# Designing a minibinder against the HigA family addiction module antidote protein

Target, the HigA family addiction module antidote protein: MGRMYNPPHPGETIGEDILPALGLSVTKAAEQLGVTRVALARVIHGKAAISATMARRLEAWLNGPEDGPSAESWLRGQLAYDLRQAEQAPWPRVQPARAARGGASDTRPRAGLQGTTASSGKPSRRERSGRGSKLS

Starting binder: GPLIERRIRVRYVRDDDGNRKVISVDVIDDGDPDDDDPVGVDVWFINNNLFYWIQDPDDNSGYRGRIEVDPDVVEVEIVYPTYRQ

The predicted pose of the binder on its target:
């Protein structure tokens, strides 16, 4: 067993661990889960996230939480994977909701120590939905 | 944070049908008394394999593995590295 400092997609355990231990093909597992082979294959290969519905199917399939992972466990694994993937991209531009200087700009104060360096207010995550949102 | 080693003890018994049932999962190594969240541990059996999936709160990473188990053993320890905050 290897150490994982880069958590794999949780669906990989289906193809690498569970199916071999059960002696099942992807096709047969998909039948048991009540999904298409394509849908399951995409999860196994990390091309699709484990949805809440799929997580409930996986729980029932393995008789979780008594005898296998709960739906929550599958979703926690997907969360961890998604966050790690997101961390590989540049940090998104976000304007903090509370700035130390009352939102004076894109300058983000360093921990409050040096006052305001000009580094940035990040753009707000507020989408410009509807109202242009200069305000909010 | 530094890399540390954490230990999980899994105890199990056989039921009347011969299936293995996990009866306890204990984190043995208390690395930081100020931890906010417990280690998330899922374990289960398929045939003679114990499977585990561990989500360690200190470095927000997941660990998974498979251990072939002897039916005569009543416990096993899972040892894995993690980063302490």
């Amino acid at each position: 067993m290897g150490r994982m400092y880069n958590p794999p997609h949780p669906g990989e355990t289906i193809g690498e661990d569970i199916l071999p231990a059960l002696g099942l093909s992807v096709t047969k597992a998909a039948e048991q889960l009540g999904v298409t082979r394509v849908a399951l294959a995409r999860v196994i290969h990390g091309k699709a996230a484990i949805s809440a519905t799929m997580a409930r199917r996986l729980e029932a399939w393995l008789n979780g939480p008594e005898d296998g992972p709960s739906a929550e466990s599958w979703l926690r694994g997907q969360l961890a994977y998604d966050l790690r993937q997101a961390e590989q991209a540049p940090w998104p531009r976000v304007q903090p909701a509370r700035a130390a200087r009352g939102g004076a700009s894109d300058t983000r104060p360093r921990a409050g120590l040096q006052g305001t360096t000009a580094s940035s207010g990040k753009p707000s995550r507020r989408e410009r939905s509807g109202r242009g949102s200069k305000l909010s | 944070g530094p890399l540390i080693e954490r230990r999980i003890r899994v105890r199990y018994v056989r039921d009347d049908d011969g299936n293995r049932k996990v009866i306890s999962v204990d984190v043995i190594d208390d690395g930081d008394p100020d931890d906010d969240d417990p280690v998330g541990v899922d374990v289960w059996f398929i045939n003679n394999n114990l499977f585990y999936w561990i989500q360690d709160p200190d470095d927000n990473s997941g660990y998974r593995g498979r251990i072939e188990v002897d039916p005569d053993v009543v416990e096993v320890e899972i040892v894995y590295p993690t980063y302490r905050q």

All structures and binding effects described here are predicted by computation; none has been measured in a laboratory.

## W44F

What happens when W44, on the binder's third strand, becomes phenylalanine? The modelled interaction stays about as strong, and the parent sequence is kept. The smaller ring still meets target G68 and P69 but trades D67 for I18, while binder Q55 loses touch with target R76 as the pose shifts. These changes may roughly cancel.

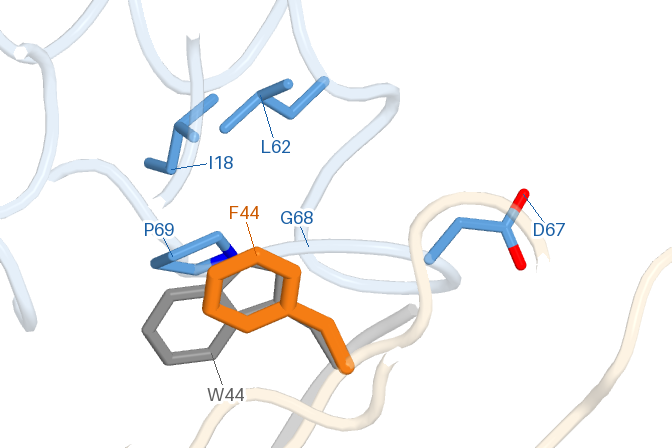
W44F near target I18, D67, G68 and P69, with the old side chain gray, the new one orange and target residues blue. These views use one predicted model apiece and draw its polar contacts as dashes; the discussion ignores those that don't recur across predictions.

## W44Y and W53Y

How does the binder fare with tyrosine at both 44 and 53? The pair is predicted to diminish binding and is dropped. In the parent sequence, W44 lies against target D67 to P69, and W53, on the fourth strand, against P10, S73, W74 and G77. The new design has no reliable pose, and neither substitution can be blamed alone.

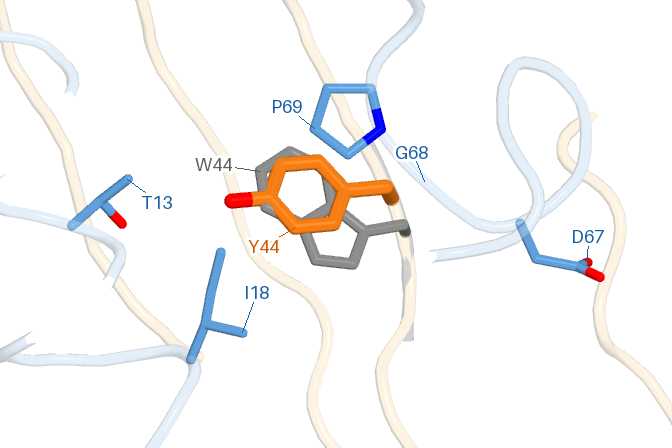
W44Y with target T13, I18, D67, G68 and P69.

## G40Y

What comes of putting tyrosine at binder G40, on the third strand? The modelled interaction gets stronger, and G40Y enters the parent sequence. Glycine has no lasting target contact, whereas tyrosine rests against R76, plausibly because an aromatic ring suits arginine's flat, charged end. Binder W53 also gains contact with target T13.

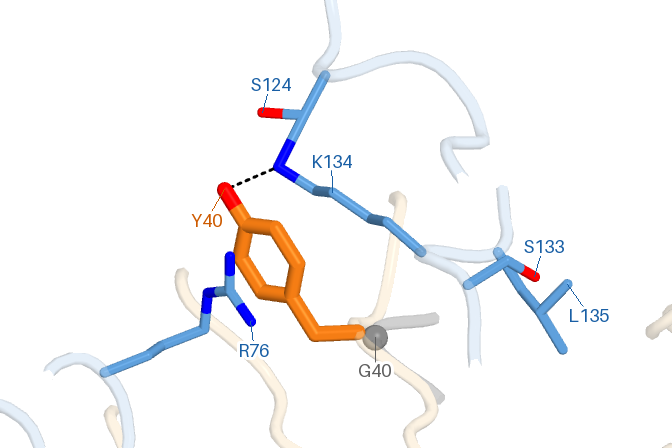
G40Y with target R76, S124 and S133 to L135.

## L3E and Y40E

Suppose binder L3 and Y40 both become glutamate: what follows? The modelled interaction weakens, so neither is kept. E40 forms a salt bridge with target R76, while position 3, on the first strand, loses its contact with target M1. Losing either the ring or the leucine could be responsible; a new salt bridge does not guarantee a gain.

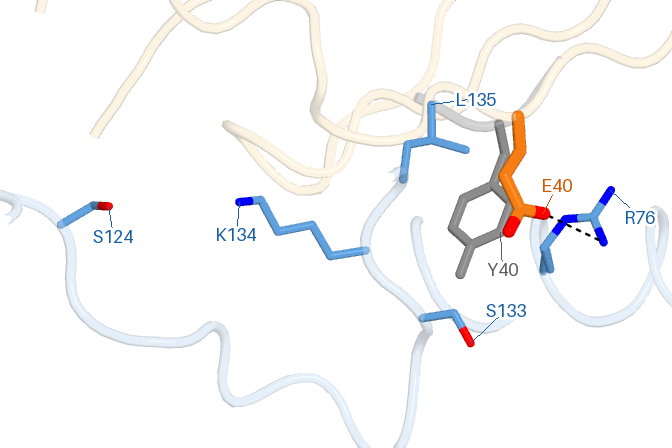
Y40E with target R76, S124 and S133 to L135.

## D42Q

What does glutamine do in place of binder D42? It is predicted to diminish binding sharply, and D42 stays. This third-strand aspartate hydrogen-bonds to target S73 and forms a salt bridge with R76. Glutamine is longer and uncharged, so it may fit those partners poorly, though the design cannot be placed reliably enough to tell.

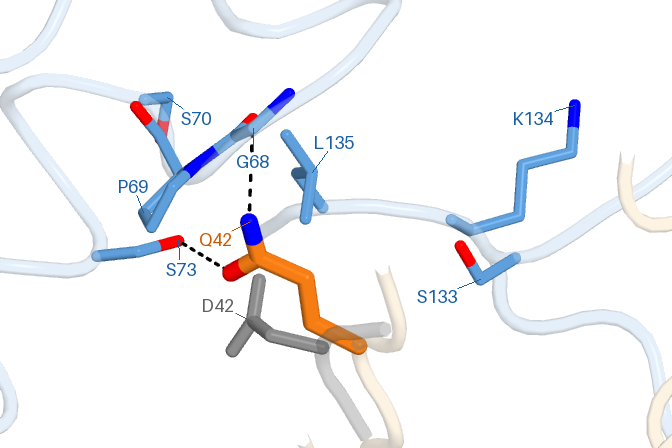
D42Q with target G68, P69, S70 and S73.

## V39F

How does a binder loop respond to phenylalanine at V39? Predicted binding is essentially unchanged, and valine remains. Valine only grazes target S133, while phenylalanine settles against P123 in a shifted pose. That contact appears to add little.

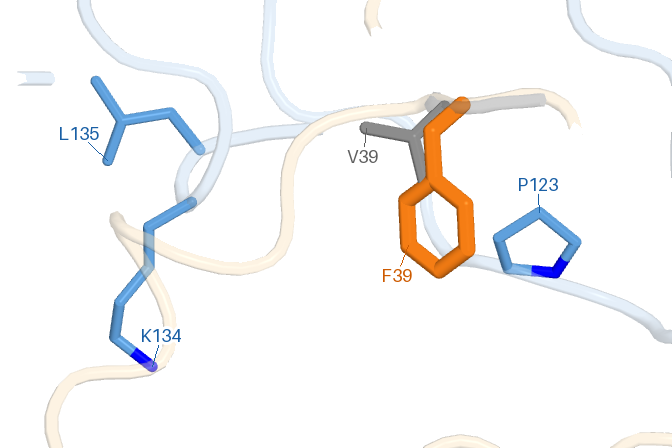
V39F with target P123, K134 and L135.

## I46V

What if binder I46, on the third strand, is shortened to valine? The modelled interaction gets weaker, and the substitution is discarded. Isoleucine reaches the target's helical residues I18, A21 and L22; valine misses I18, suggesting that it covers this hydrophobic patch less well. Binder W53 also loses target T13, although binder Y83 picks up target R3.

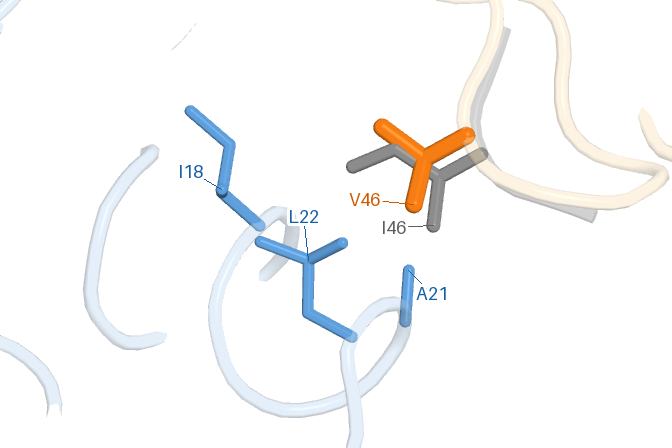
I46V with target I18, A21 and L22.

## K21D and I23L

What is the effect of K21D and I23L together on the binder's second strand? Predicted binding holds about level, and the parent sequence stands. K21's salt bridge with target D67 gives way to neighboring negative charges, and position 23 has no consistent contact either way. Binder S61 gains target Y5. That may compensate, or the salt bridge may simply matter little.

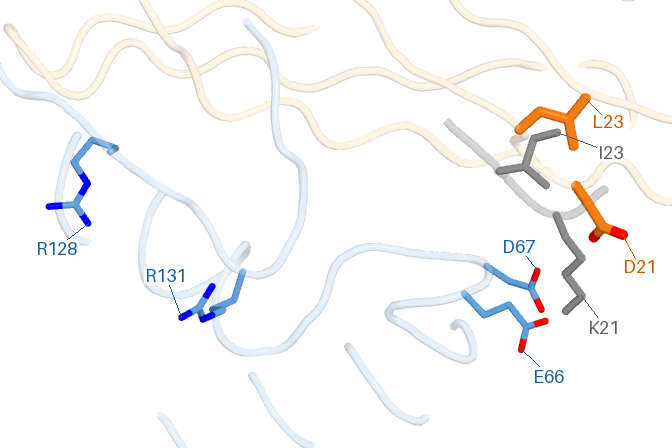
K21D and I23L with target E66, D67, R128 and R131.

## W53R

Which way does the prediction move when binder W53 becomes arginine? The substitution is predicted to boost binding and is carried forward. Tryptophan contacts target T13, P69, S73 and W74; arginine keeps T13 and W74 and hydrogen-bonds to S73. A long side chain with a polar tip may suit this partly polar site.

The pose also shifts, so the benefit may be spread around. Binder W44, F51 and R64 gain packing with target T13, I18 and E16, respectively. Meanwhile, binder I46 leaves target I18 and A21, and binder N47 loses its hydrogen bond to the A21 backbone.

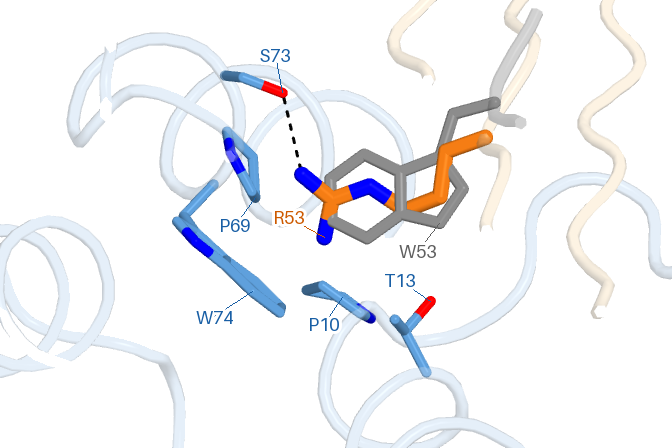
W53R with target P10, T13, P69, S73 and W74.

## G62V and R64H

What do G62V and R64H do on the binder's fifth strand? The modelled interaction grows stronger, and both join the parent sequence. Where glycine only brushes the target's N-terminal loop, valine sits against P7 and P8 and makes a backbone hydrogen bond to N6. Histidine replaces arginine's salt bridges to target E12 and D17 with hydrogen bonds.

Among other rearrangements, binder W44 gains target L62 and binder R53 loses target W74. A closer fit along the loop is a plausible explanation, but neither substitution is tested alone.

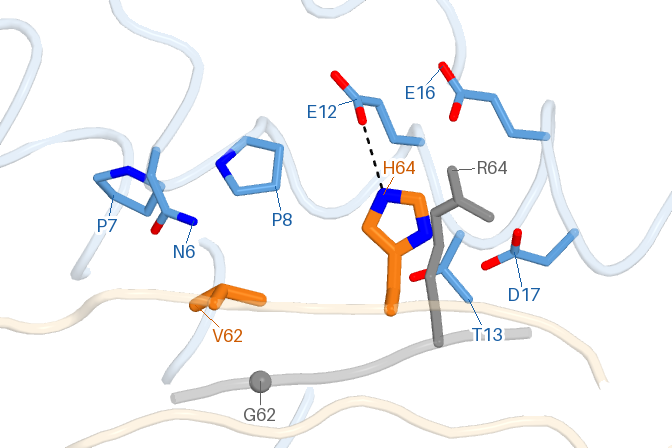
G62V and R64H with target N6, P7, P8, E12 and D17.

## Q55E

What results from changing binder Q55, on the fourth strand, to glutamate? The modelled interaction becomes far weaker, so glutamine is retained. Q55 leans on target R76 and hydrogen-bonds to its backbone; E55 forms a salt bridge with it instead. Glutamate lacks the amide's hydrogen-bond donor, which may explain the cost. Binder W44 also slips away from target T13 and I18.

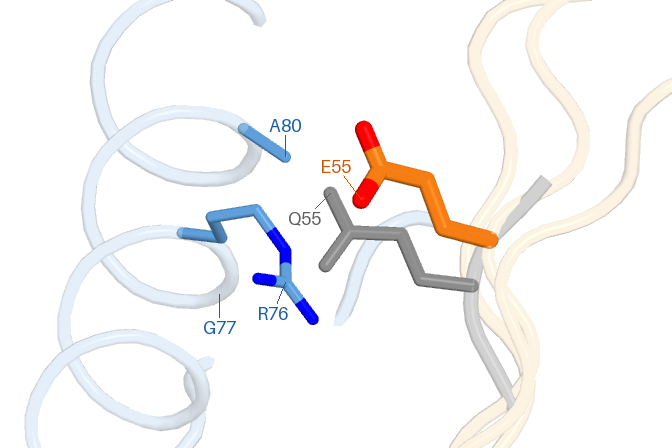
Q55E with target R76, G77 and A80.

## D42V and Q55E

And when Q55E comes with D42V? The pair is predicted to diminish binding greatly and is set aside. Binder V42 still touches target P69 but cannot hydrogen-bond to S73 through its side chain. Binder E55 again exchanges the bond to target R76's backbone for a salt bridge. Since Q55E is so costly alone, valine's share is unclear.

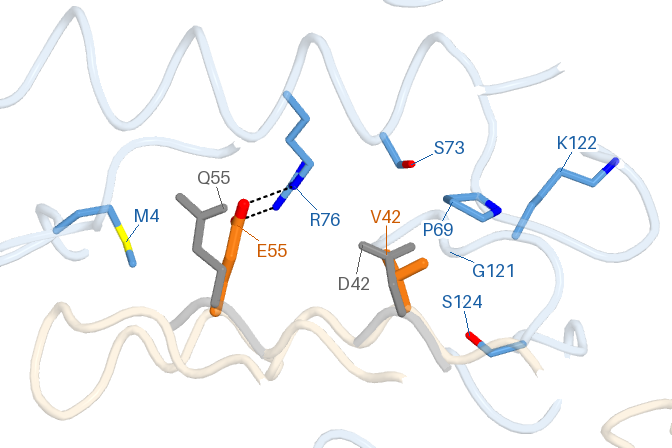
D42V and Q55E with target P69, S73 and R76.

## S61R

How does arginine fare at binder S61, on the fifth strand? The modelled interaction gets much weaker, and serine stays. Serine just skims target N6. Arginine contacts target Y5 but brings its positive charge near R3, and the binder adopts a different pose. Repulsion, added bulk or both may displace it.

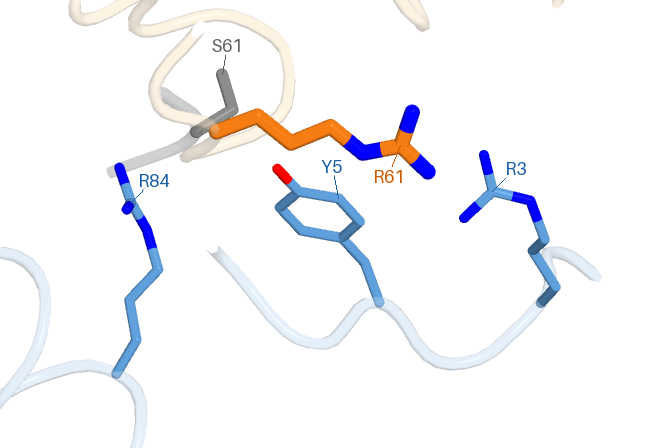
S61R with target R3, Y5 and R84.

## D42V and W44F

What should we expect from D42V with W44F on the binder's third strand? Predicted binding falls steeply, and neither is adopted. The parent sequence uses D42 to engage target P69 and S73, and W44 to cover T13, I18, L62, G68 and P69. This design's pose is too uncertain to interpret. W44F is about neutral in the starting binder, which casts suspicion on D42V, but W44 now has different surroundings.

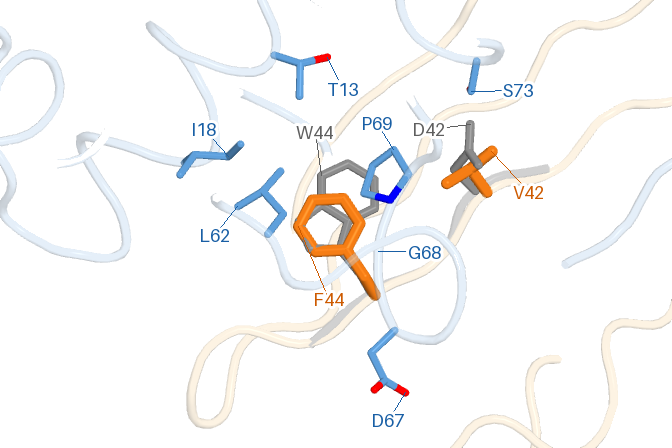
D42V and W44F, overlaid on the parent sequence's pose, with target T13, I18, L62, P69 and S73.

## Y40D

What does aspartate do at binder position 40? It is predicted to diminish binding severely, so tyrosine remains. The ring that rests on target R76 is gone, and no dependable pose emerges. Together with the glycine and glutamate designs, this suggests that the site favors a broad packing surface over a complementary charge.

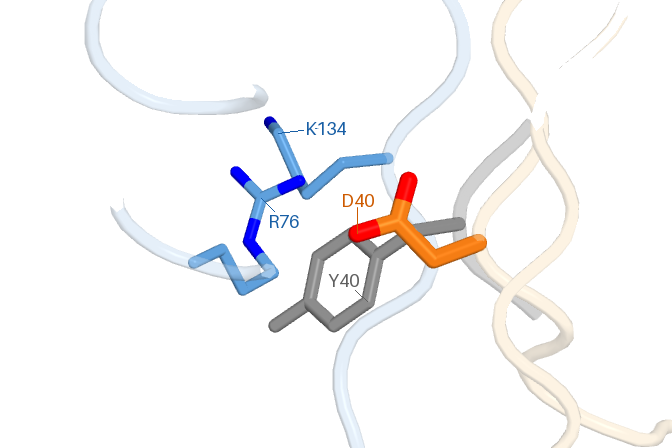
Y40D, overlaid on the parent sequence's pose, with target R76 and K134.

## D37T and V62W

Where do D37T, in a loop, and V62W take the binder? The modelled interaction is far weaker, and both are rejected. Position 37 loses a faint contact with target R126. Tryptophan keeps target P7 and P8 and reaches P10 and G77, but in a different pose without the backbone hydrogen bond to N6. Its bulk may force that move, though D37T could contribute.

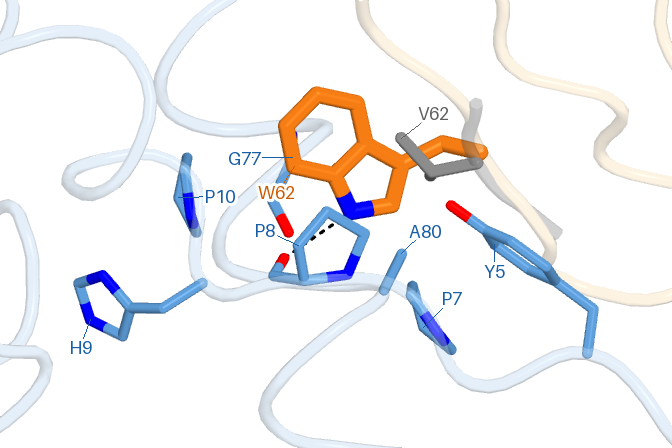
V62W with target P7, P8, P10 and G77.

## Q55Y

How about tyrosine at binder Q55? It is predicted to diminish binding, and the parent sequence is unchanged. The ring still lies against target R76, but the hydrogen bond to that residue's backbone disappears. Glutamate loses the same bond, which supports the idea that it matters. Binder D42 and W44 also lose target P69 and L62, respectively.

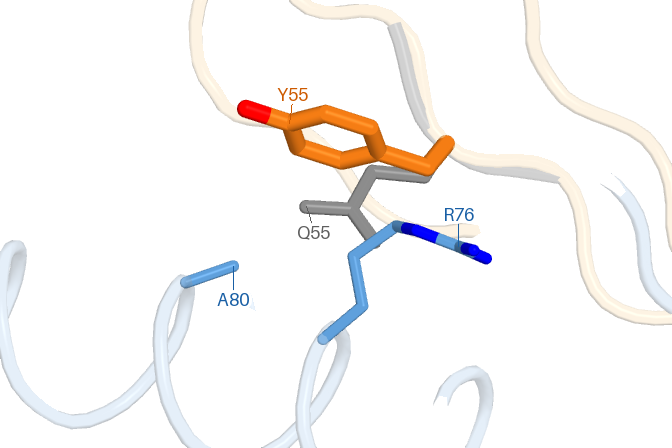
Q55Y with target R76 and A80.

## D58E

What changes when binder loop residue D58 is lengthened to glutamate? The modelled interaction is about the same, and D58 is kept. Aspartate has no persistent target contact, and glutamate scarcely reaches K122. Binder Y83 gains target Y5 while binder V62 loses its bond to target N6, so that bond may be dispensable here.

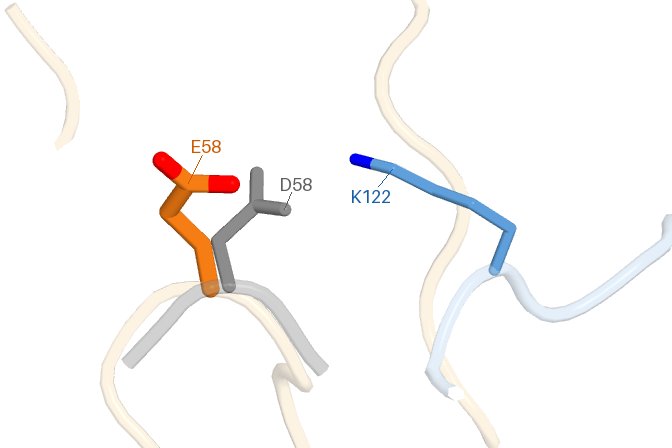
D58E with target K122.

## G40Y, W53R, G62V and R64H together

The best design carries these four substitutions. It has a confidently modelled interface and is predicted to bind far more strongly than the starting binder.

Final binder: GPLIERRIRVRYVRDDDGNRKVISVDVIDDGDPDDDDPVYVDVWFINNNLFYRIQDPDDNSVYHGRIEVDPDVVEVEIVYPTYRQ

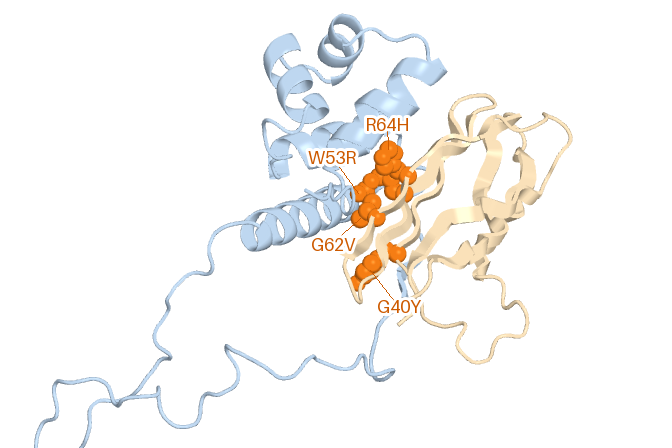
The final complex, with the target pale blue, the binder pale orange and the side chains of G40Y, W53R, G62V and R64H as orange spheres.

So what does this target want from a binder? Around target R76 and S73, the predictions favor an aromatic ring at binder position 40, a short hydrogen-bonding aspartate at 42, and glutamine at 55 to reach the target's backbone. Across target I18, A21, L22 and P69, they favor hydrophobic cover from binder W44, I46 and F51, although F51 is never varied. Near target T13, they prefer arginine to tryptophan at binder position 53. They also favor, as a pair, a compact valine at 62 against target P7 and P8 and a hydrogen-bonding histidine at 64 beside target E12 and D17.

The predictions argue against acidic residues at binder positions 40 and 55, despite the nearby target arginine, and against replacing D42, shortening I46 or placing arginine at 61. Less certainly, they also disfavor a bulky ring at 62.